Target, the N-terminal domain of a bacterial RsbT co-antagonist protein, RsbRD: MDSELKRAHPGHEASVLTRLVNLIEGDAGDLTKSWLAQVRHDASLPNYQRLDNSELYNRAYRVYSHLGKWISRETTKEEIARDYIALGAQRRKEGFALSEVIQALFLIRRTLWRKIMDEGLLDTTYDLYQAIELNDRVTLFFDRAVFFTAVGYERGA

Starting design, a 65-residue minibinder: MSFSDLLRRLRRLVRDFDGDDKRDFVRSFDRAARDYRRSSGGSFSDSDYRRAAQFVFFLLTELFR

Here is the predicted structure of the unmutated complex.
């Protein structure tokens, strides 16, 4: 019954997400271009739309190209906090509304989910199990990133 | 049982899923797909399976447009 779920042996949990994470990190450039297109068409992001793509590119690229780091069980809440508190303070200094900063982060996640949906990565029971586990870890990362971005933004006041 | 009936069953599975037991969820997904396959005389392609899984993933990630 669960032969596909039982194929992995020592390191089953370590390998569950490896294929998906490697695909995403390898396609980080294309994902970032997709994110930029979403930013251009999102009426809730007027201040982002005034910036050139070159000024925005690394904001999404740094997430996609290092996704494994951000969602690793070994990455501490404190490591995420340090980076995203600093992000929030910086975005306030740049004059963005907090709602725009948060929406831009949500678009990073949405673009990632579209990639999973569009790439035929849900062909087997094992693929579906991996995708659900990925969803849990990505959700935790973005919950933390959003919270700490808001903390940093408020402190920058 | 139509493919739409399968999707309604899968929506209920997602609605009732609390996030804690992913193996039971995937097992329930498989059971629904196999029940549909039987009721359709075995005409349930790999593409149909992928579409069903995509629907479930879409619901779990709450990708509303």
């Amino acid at each position: 019954m669960d032969s596909e779920l039982k194929r992995a042996h020592p390191g089953h949990e370590a390998s569950v997400l490896t294929r998906l994470v490697n695909l995403i990190e390898g396609d980080a450039g294309d994902l970032t271009k997709s994110w930029l297109a979403q930013v251009r068409h999102d009426a809730s992001l007027p201040n982002y739309q005034r910036l050139d793509n070159s000024e925005l590119y690394n904001r999404a690229y740094r997430v996609y190209s290092h996704l494994g780091k951000w969602i690793s069980r070994e990455t501490t809440k404190e490591e995420i906090a340090r980076d995203y508190i600093a992000l929030g303070a910086q975005r306030r200094k740049e004059g963005f509304a907090l709602s725009e900063v948060i929406q831009a982060l949500f678009l990073i996640r949405r673009t990632l989910w579209r990639k999973i949906m569009d790439e035929g990565l849900l062909d087997t029971t094992y693929d579906l199990y991996q995708a659900i586990e990925l969803n849990d870890r990505v959700t935790l990362f973005f919950d933390r990133a959003v919270f700490f971005t808001a903390v940093g933004y408020e402190r920058g006041a | 049982m139509s493919f739409s009936d399968l999707l309604r069953r899968l929506r209920r599975l997602v609605r009732d899923f609390d996030g804690d037991d992913k193996r039971d969820f995937v097992r329930s997904f498989d059971r629904a797909a196999r029940d549909y396959r039987r009721s359709s005389g075995g005409s349930f392609s790999d593409s149909d399976y992928r579409r069903a899984a995509q629907f479930v993933f879409f619901l779990l990630t709450e990708l509303f447009r």

The site lay on the target's helical residues from R109 to M117 and from T125 to T139, along with the loop from G120 to T124 between them. It combined a hydrophobic patch (W113, I116, M117, L122, L128, Y129, A131, I132) with an acidic border (D123, E133, D136). Residue numbers above 65 always belong to the target.

The starting binder met this surface mainly with two helices. From helix 2, F25, V26 and F29 lay against I132, T125, Y129 and L128, while K22 formed salt bridges with E133 and D136. From helix 3, F57 sat among W113, I116, M117, L122 and A131, and R50 paired with D123.

All structures and changes in binding described here came from computation, and none was measured. Each step edited the incumbent, meaning the best design up to that point, and was compared with it.

## Step 1: F25Y

F25Y produced a large predicted loss. In the starting design, F25 of helix 2 rested on the target's I132, but the tyrosine variant could not be placed on the target with confidence. Tyrosine differs only by a hydroxyl, which is costly to bury without a hydrogen-bonding partner, and that may have been the trouble beside an aliphatic side chain. F25 stayed.

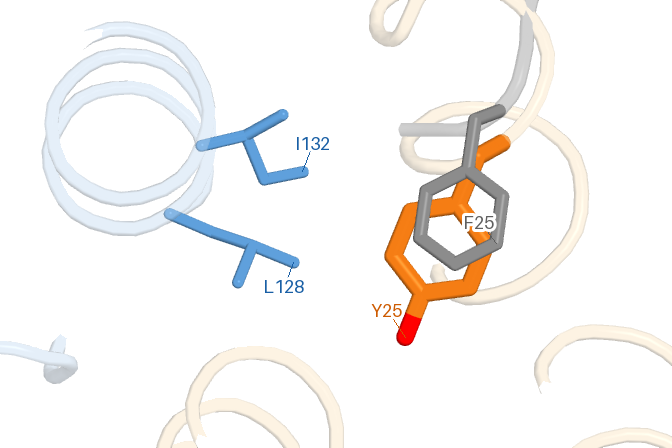
F25Y near the target's L128 and I132, with the variant laid onto the earlier pose, the old side chain in gray, the new one in orange and target residues in blue. Each close-up shows one of several predicted models, with close polar atoms joined by dashes; the discussion ignores those that don't recur across predictions.

## Step 2: R65N

With R65N, the binder was predicted to bind more tightly. The arginine at its C-terminus had made no lasting contact, and the asparagine only grazed the target's R109. So light a touch explained little, although removing a positive charge from the vicinity of another arginine could have eased repulsion. This variant became the incumbent.

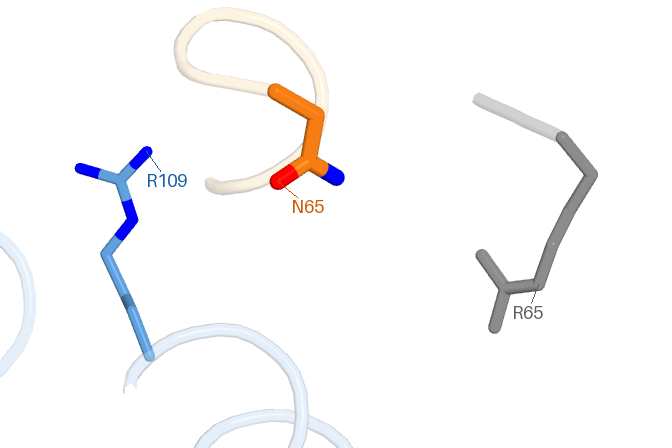
R65N beside the target's R109, with the old binder laid onto the new pose.

## Step 3: F17W

F17W ranked far worse. F17, in the loop before helix 2, had leaned on the target's I132, and with tryptophan there the model found no reliable binding arrangement. The larger indole may have been hard to accommodate where several binder side chains converged on I132. The edit was dropped.

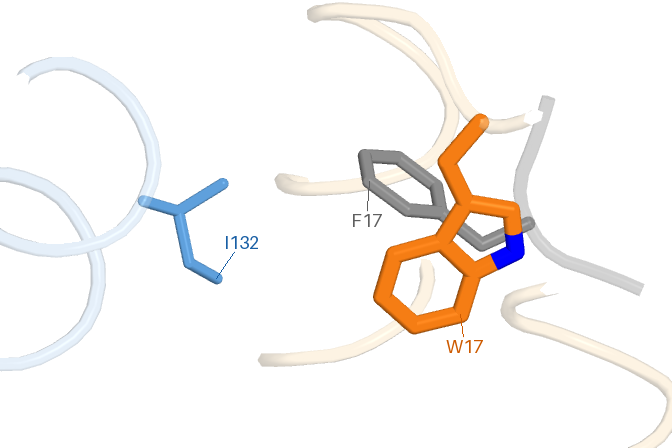
F17W near the target's I132, with the variant laid onto the earlier pose.

## Step 4: F29Y

The edit F29Y was predicted to weaken binding severely. The phenyl ring of F29, on helix 2, had covered the target's L128, whereas the variant's placement was uncertain. As in step 1, a hydroxyl had been added to a ring facing a nonpolar residue, and it plausibly spoiled a close fit. The incumbent kept F29.

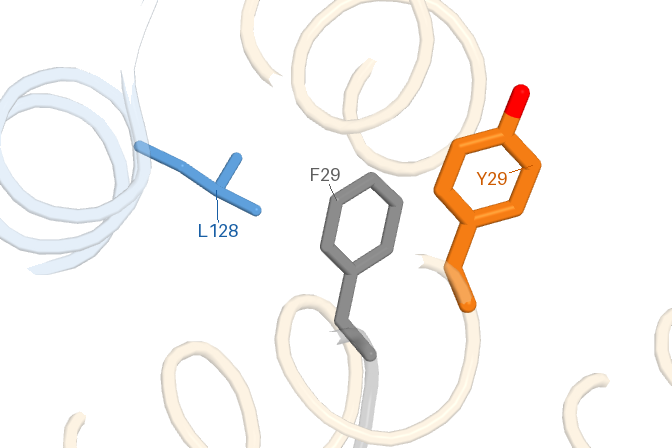
F29Y near the target's L128, with the variant laid onto the earlier pose.

## Step 5: A53L

A53L was predicted to be tolerated, with no real change in rank. On helix 3, A53 had only skimmed the target's L122 and L128, while leucine reached both and also D123, T124 and T125. The binder's F29 picked up T125, V56 met L128 and F64 met N135. However, Y49 no longer lay against D123 and T124, and K22 lost its packing with D136. The new contacts may simply have offset the lost ones, and the edit was not kept.

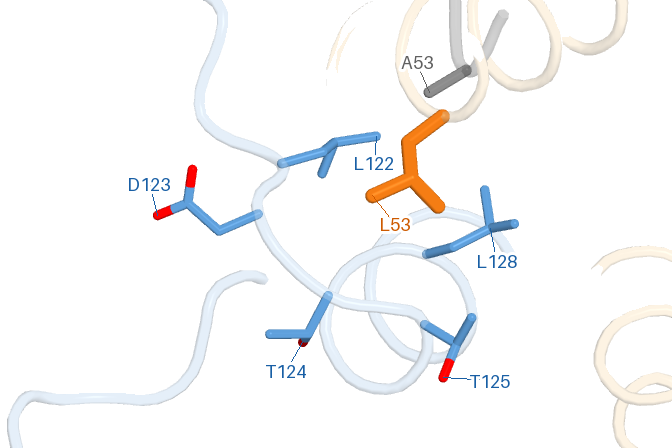
A53L with the target's L122, D123, T124, T125 and L128.

## Step 6: F29L

For F29L, the result was a large predicted loss. The F29 contact with the target's L128 gave way to a complex that could not be modelled with confidence. Leucine is hydrophobic too, but smaller and not flat. Taken with step 4, this suggested that the position needed both the shape and the nonpolar character of phenylalanine, which was retained.

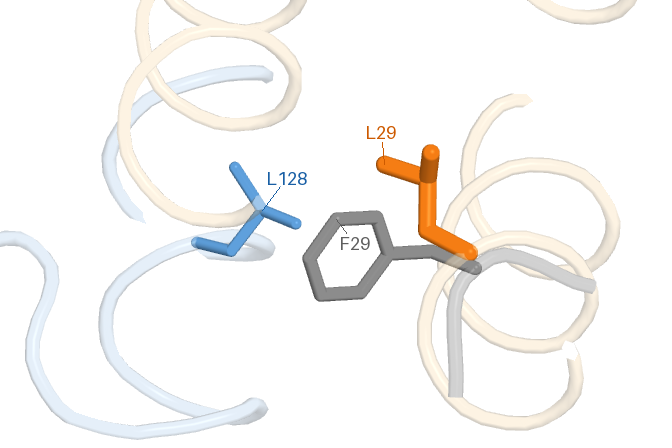
F29L near the target's L128, with the variant laid onto the earlier pose.

## Step 7: T61V

T61V was predicted to strengthen binding. T61, late in helix 3, had touched the target's W113, and valine kept that contact while extending to M117. Swapping a hydroxyl for a methyl preserves the branched shape and probably suited these nonpolar neighbours.

Elsewhere, the binder's A53 settled against L122, and N65 gained a hydrogen bond to W113 and another from its own backbone to R109. F17 left I132, K22 lost packing with D136, and Y49 lost its hydrogen bond to T125. V61 was carried forward alongside N65.

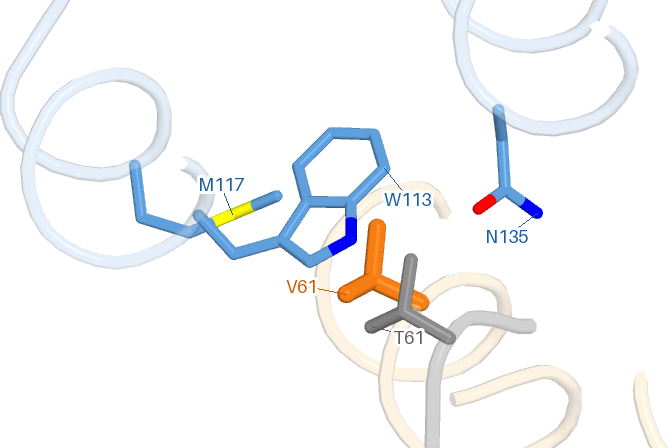
T61V with the target's W113, M117 and N135.

## Step 8: L60V

L60V ranked better. L60 of helix 3 had pressed on the target's I132, but the shorter valine gave that up and merely brushed N135. Meanwhile, the binder's F17 returned to I132. Trimming one side chain may have made room for another, though the contacts alone did not establish why the exchange helped. V60 joined the incumbent.

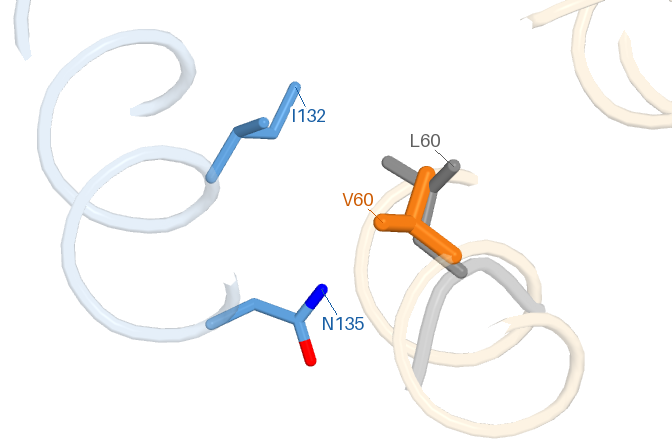
L60V with the target's I132 and N135.

## Step 9: R50K+Q54I

Together, R50K+Q54I were predicted to bind much more weakly. Both positions lay on helix 3. Lysine preserved the salt bridge that R50 had made with the target's D123, and it touched G120 and hydrogen-bonded to its backbone. Isoleucine lay against L122 but could not replace the hydrogen bond from Q54 to the backbone of M117. The binder's K22 also ceased to sit near the like-charged R73.

Losing the glutamine's hydrogen bond was a plausible cause, but neither edit was tested alone. Both were discarded.

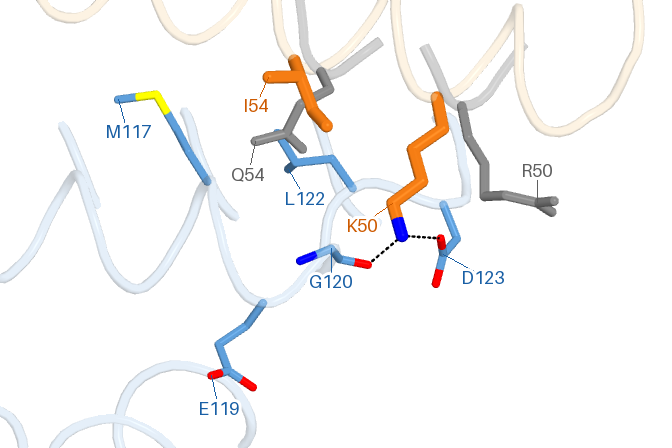
R50K+Q54I with the target's M117, E119, G120, L122 and D123.

## Step 10: A53L

A53L, now made on the incumbent carrying V60, V61 and N65, was predicted to be highly damaging. A53 had rested on the target's L122, but the variant adopted a different pose in which L53 had no stable target contact. The contrast with step 5 suggested that the effect of leucine depended on the rest of the binder, for reasons the contacts did not reveal. The incumbent was unchanged.

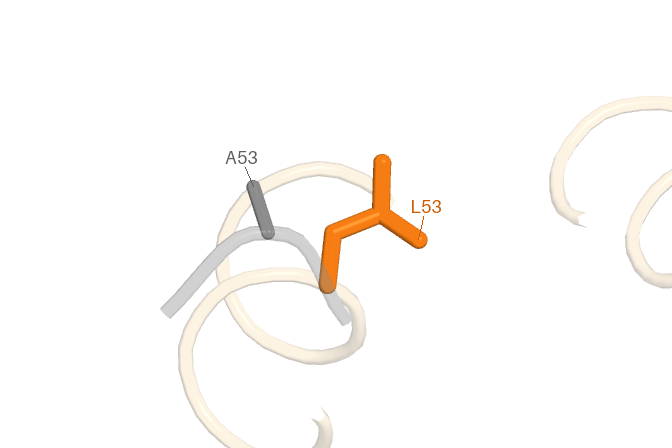
A53L, with the old binder laid onto the new pose and no target residue near enough to be drawn.

## Step 11: A53L+F58Y

The pair A53L+F58Y gave a predicted gain. Where A53 had met only the target's L122, L53 spread across L122, D123, T124, T125 and L128. Y58, further along helix 3, lay on M117 just as F58 had. The binder's F29 gained T125 and V60 reached I132, while Y49 lost its packing with D123 and T124 and its hydrogen bond to the T125 backbone.

Only F58Y separated this variant from step 10, so tyrosine seemed to help the leucine-bearing binder hold its place. Its unchanged contact did not show how, and F58Y was never tried alone. Both edits entered the incumbent.

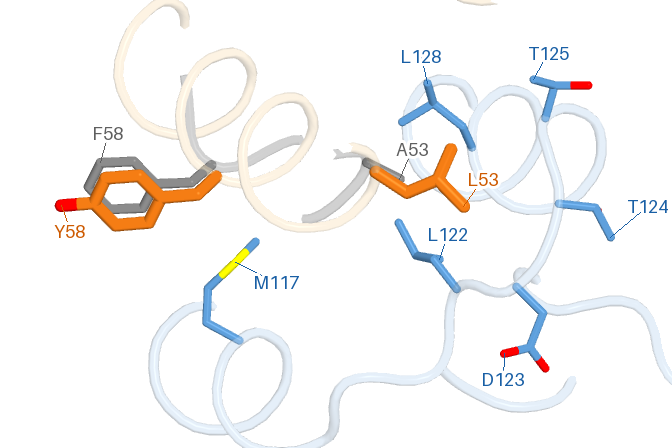
A53L+F58Y with the target's M117, L122, D123, T124, T125 and L128.

## Step 12: V56F

V56F ranked much worse. V56 of helix 3 had sat against the target's L128. With phenylalanine, the binder shifted to another pose and the ring scarcely reached that residue. The space beside L128, shared with the binder's F29 and L53, was probably too tight for an aromatic ring, so V56 remained.

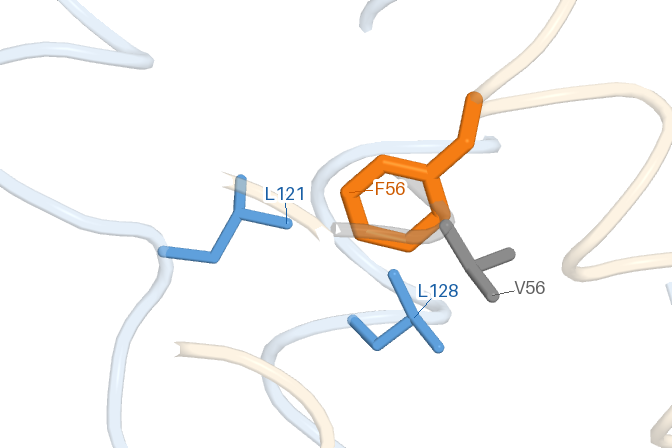
V56F with the target's L121 and L128.

## Step 13: K22P

K22P left predicted binding essentially unchanged. K22 had lain along the target's Y129, I132 and E133 and formed salt bridges with E133 and D136, whereas proline kept only Y129. The binder's L53 also lost T125, and V60 lost I132.

Exposed salt bridges often contribute little because water competes for the charges, and proline is most easily accepted near the start of a helix, as here in helix 2. Both effects may have applied. The incumbent retained K22.

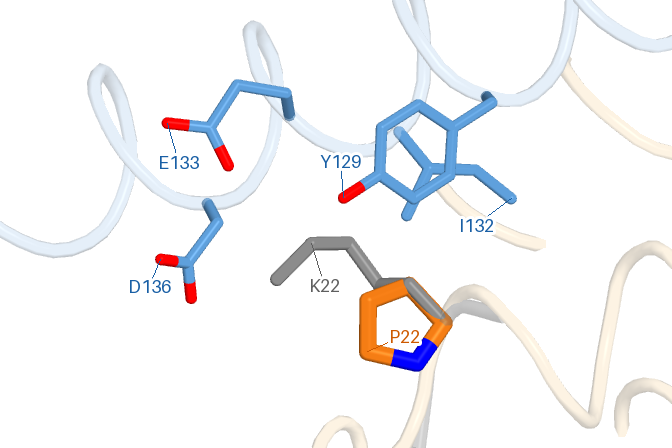
K22P with the target's Y129, I132, E133 and D136.

## Step 14: F57I

A large predicted loss followed F57I. The ring of F57 had nestled among the target's W113, I116, M117, L122 and A131. Isoleucine held on to M117, L122 and A131, but traded W113 and I116 for L128 and I132. The binder also lost the contacts of Y58 with M117 and V60 with I132, as well as the hydrogen bond from N65 to W113. A smaller, branched side chain apparently could not span the pocket, and its helix 3 neighbours seemed to loosen with it. F57 was kept.

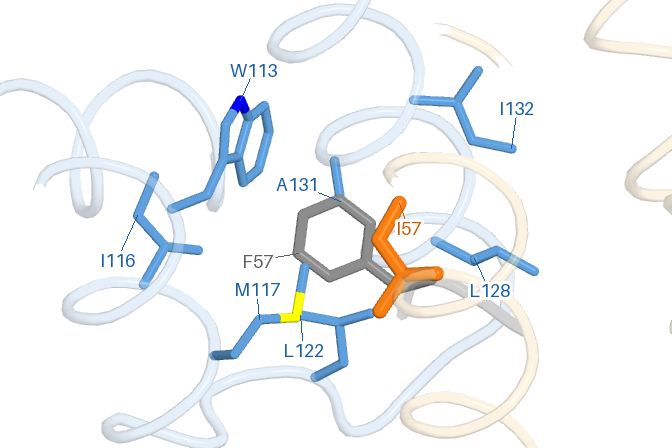
F57I with the target's W113, I116, M117, L122, L128, A131 and I132.

## Step 15: S47A

S47A ranked about level with the incumbent. Neither serine nor alanine at this early position in helix 3 made a consistent contact with the target. Alanine generally favors helices, but that brought no evident benefit here, and the edit was set aside.

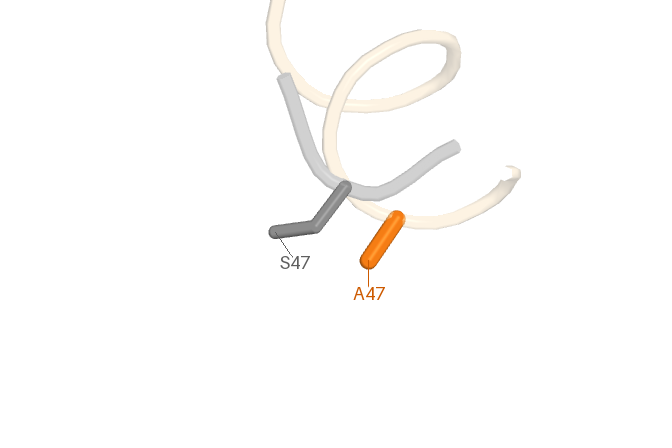
S47A, with no target residue near enough to be drawn.

## Step 16: F17W+V56T

F17W+V56T was predicted to weaken binding sharply. In the loop, W17 kept the phenylalanine's contact with the target's I132 and added a hydrogen bond to D136. On helix 3, T56 touched L128 as valine had, but brought a hydroxyl to a nonpolar spot. The binder's D30 met T125 and V60 met N135, while R50 lost its salt bridge with D123.

F17W had already fared badly in step 3, but on an earlier design, so the loss could not be assigned to either edit here. Neither was adopted.

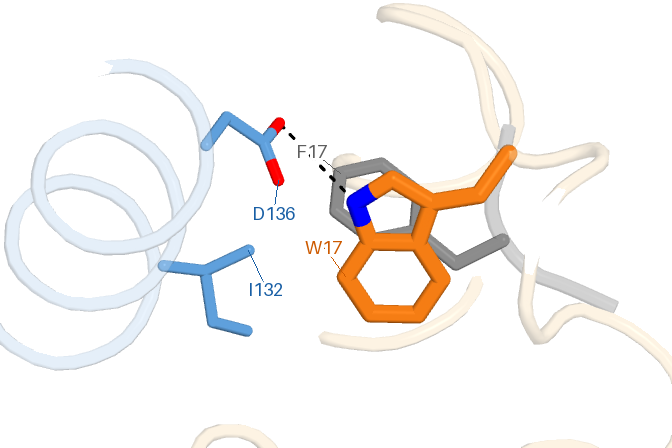
F17W with the target's I132 and D136, with the old binder laid onto the new pose.

## Step 17: S45T

S45T was predicted to be neutral. This loop position, just before helix 3, stayed clear of the target with either side chain. The binder's V26 and L53 lost their contacts with T125, and the salt bridge from R50 to D123 disappeared, without an appreciable change in rank. S45 stayed.

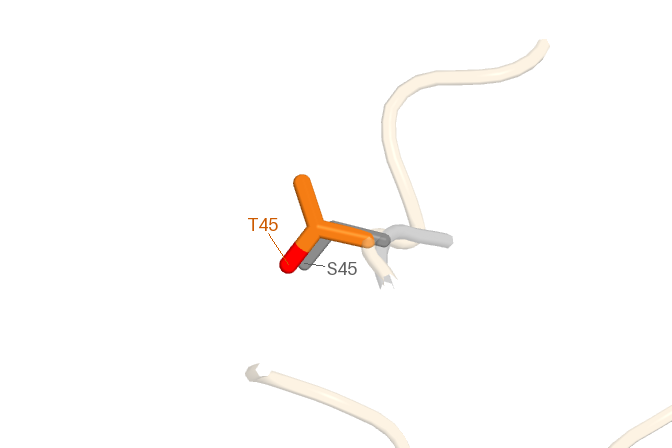
S45T, with no target residue near enough to be drawn.

## The final design

The best design came from step 11 and carried A53L+F58Y+L60V+V61 in helix 3, the last of these from T61V, together with R65N at the C-terminus. It ranked far better than the start, and its interface was predicted with confidence.

Final sequence: MSFSDLLRRLRRLVRDFDGDDKRDFVRSFDRAARDYRRSSGGSFSDSDYRRALQFVFYLVVELFN

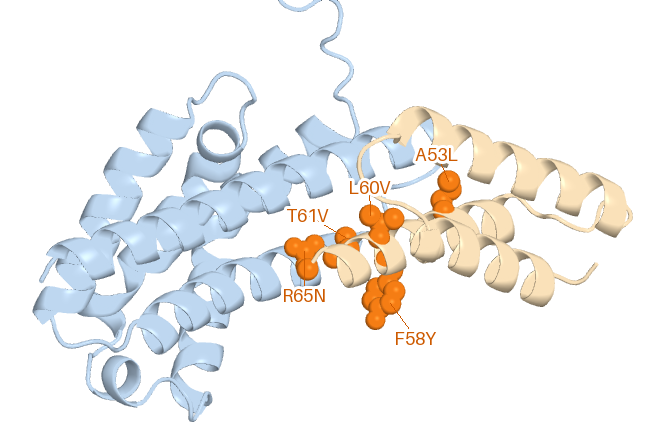
The whole final complex, with the target in pale blue, the binder in pale orange and the side chains that differ from the start as orange spheres.

## What this target wants

The predictions favored a closely fitted hydrophobic centre built on phenylalanines: binder F17 and F25 against the target's I132, F29 against L128, and F57 in the pocket lined by W113, I116, M117, L122 and A131. Every replacement tried at these positions, whether larger, smaller or more polar, ranked far worse.

Around those rings, compact nonpolar side chains were preferred, with valine at binder position 56 beside L128, at 60 beside I132, and at 61 against W113 and M117. Leucine at 53 covered the target's loop, but gave a predicted gain only together with tyrosine at 58.

At the rim, the predictions favored asparagine over arginine at 65, near R109, W113 and N135. They also supported keeping R50 by D123 and Q54 by the M117 backbone, although these were changed only as a pair. The K22 salt bridges appeared dispensable, and small changes at 45 and 47 made little difference. The edits to avoid, by these predictions, were hydroxyls on the rings at 25 and 29, aliphatic substitutes at 29 and 57, and extra bulk at 17 and 56.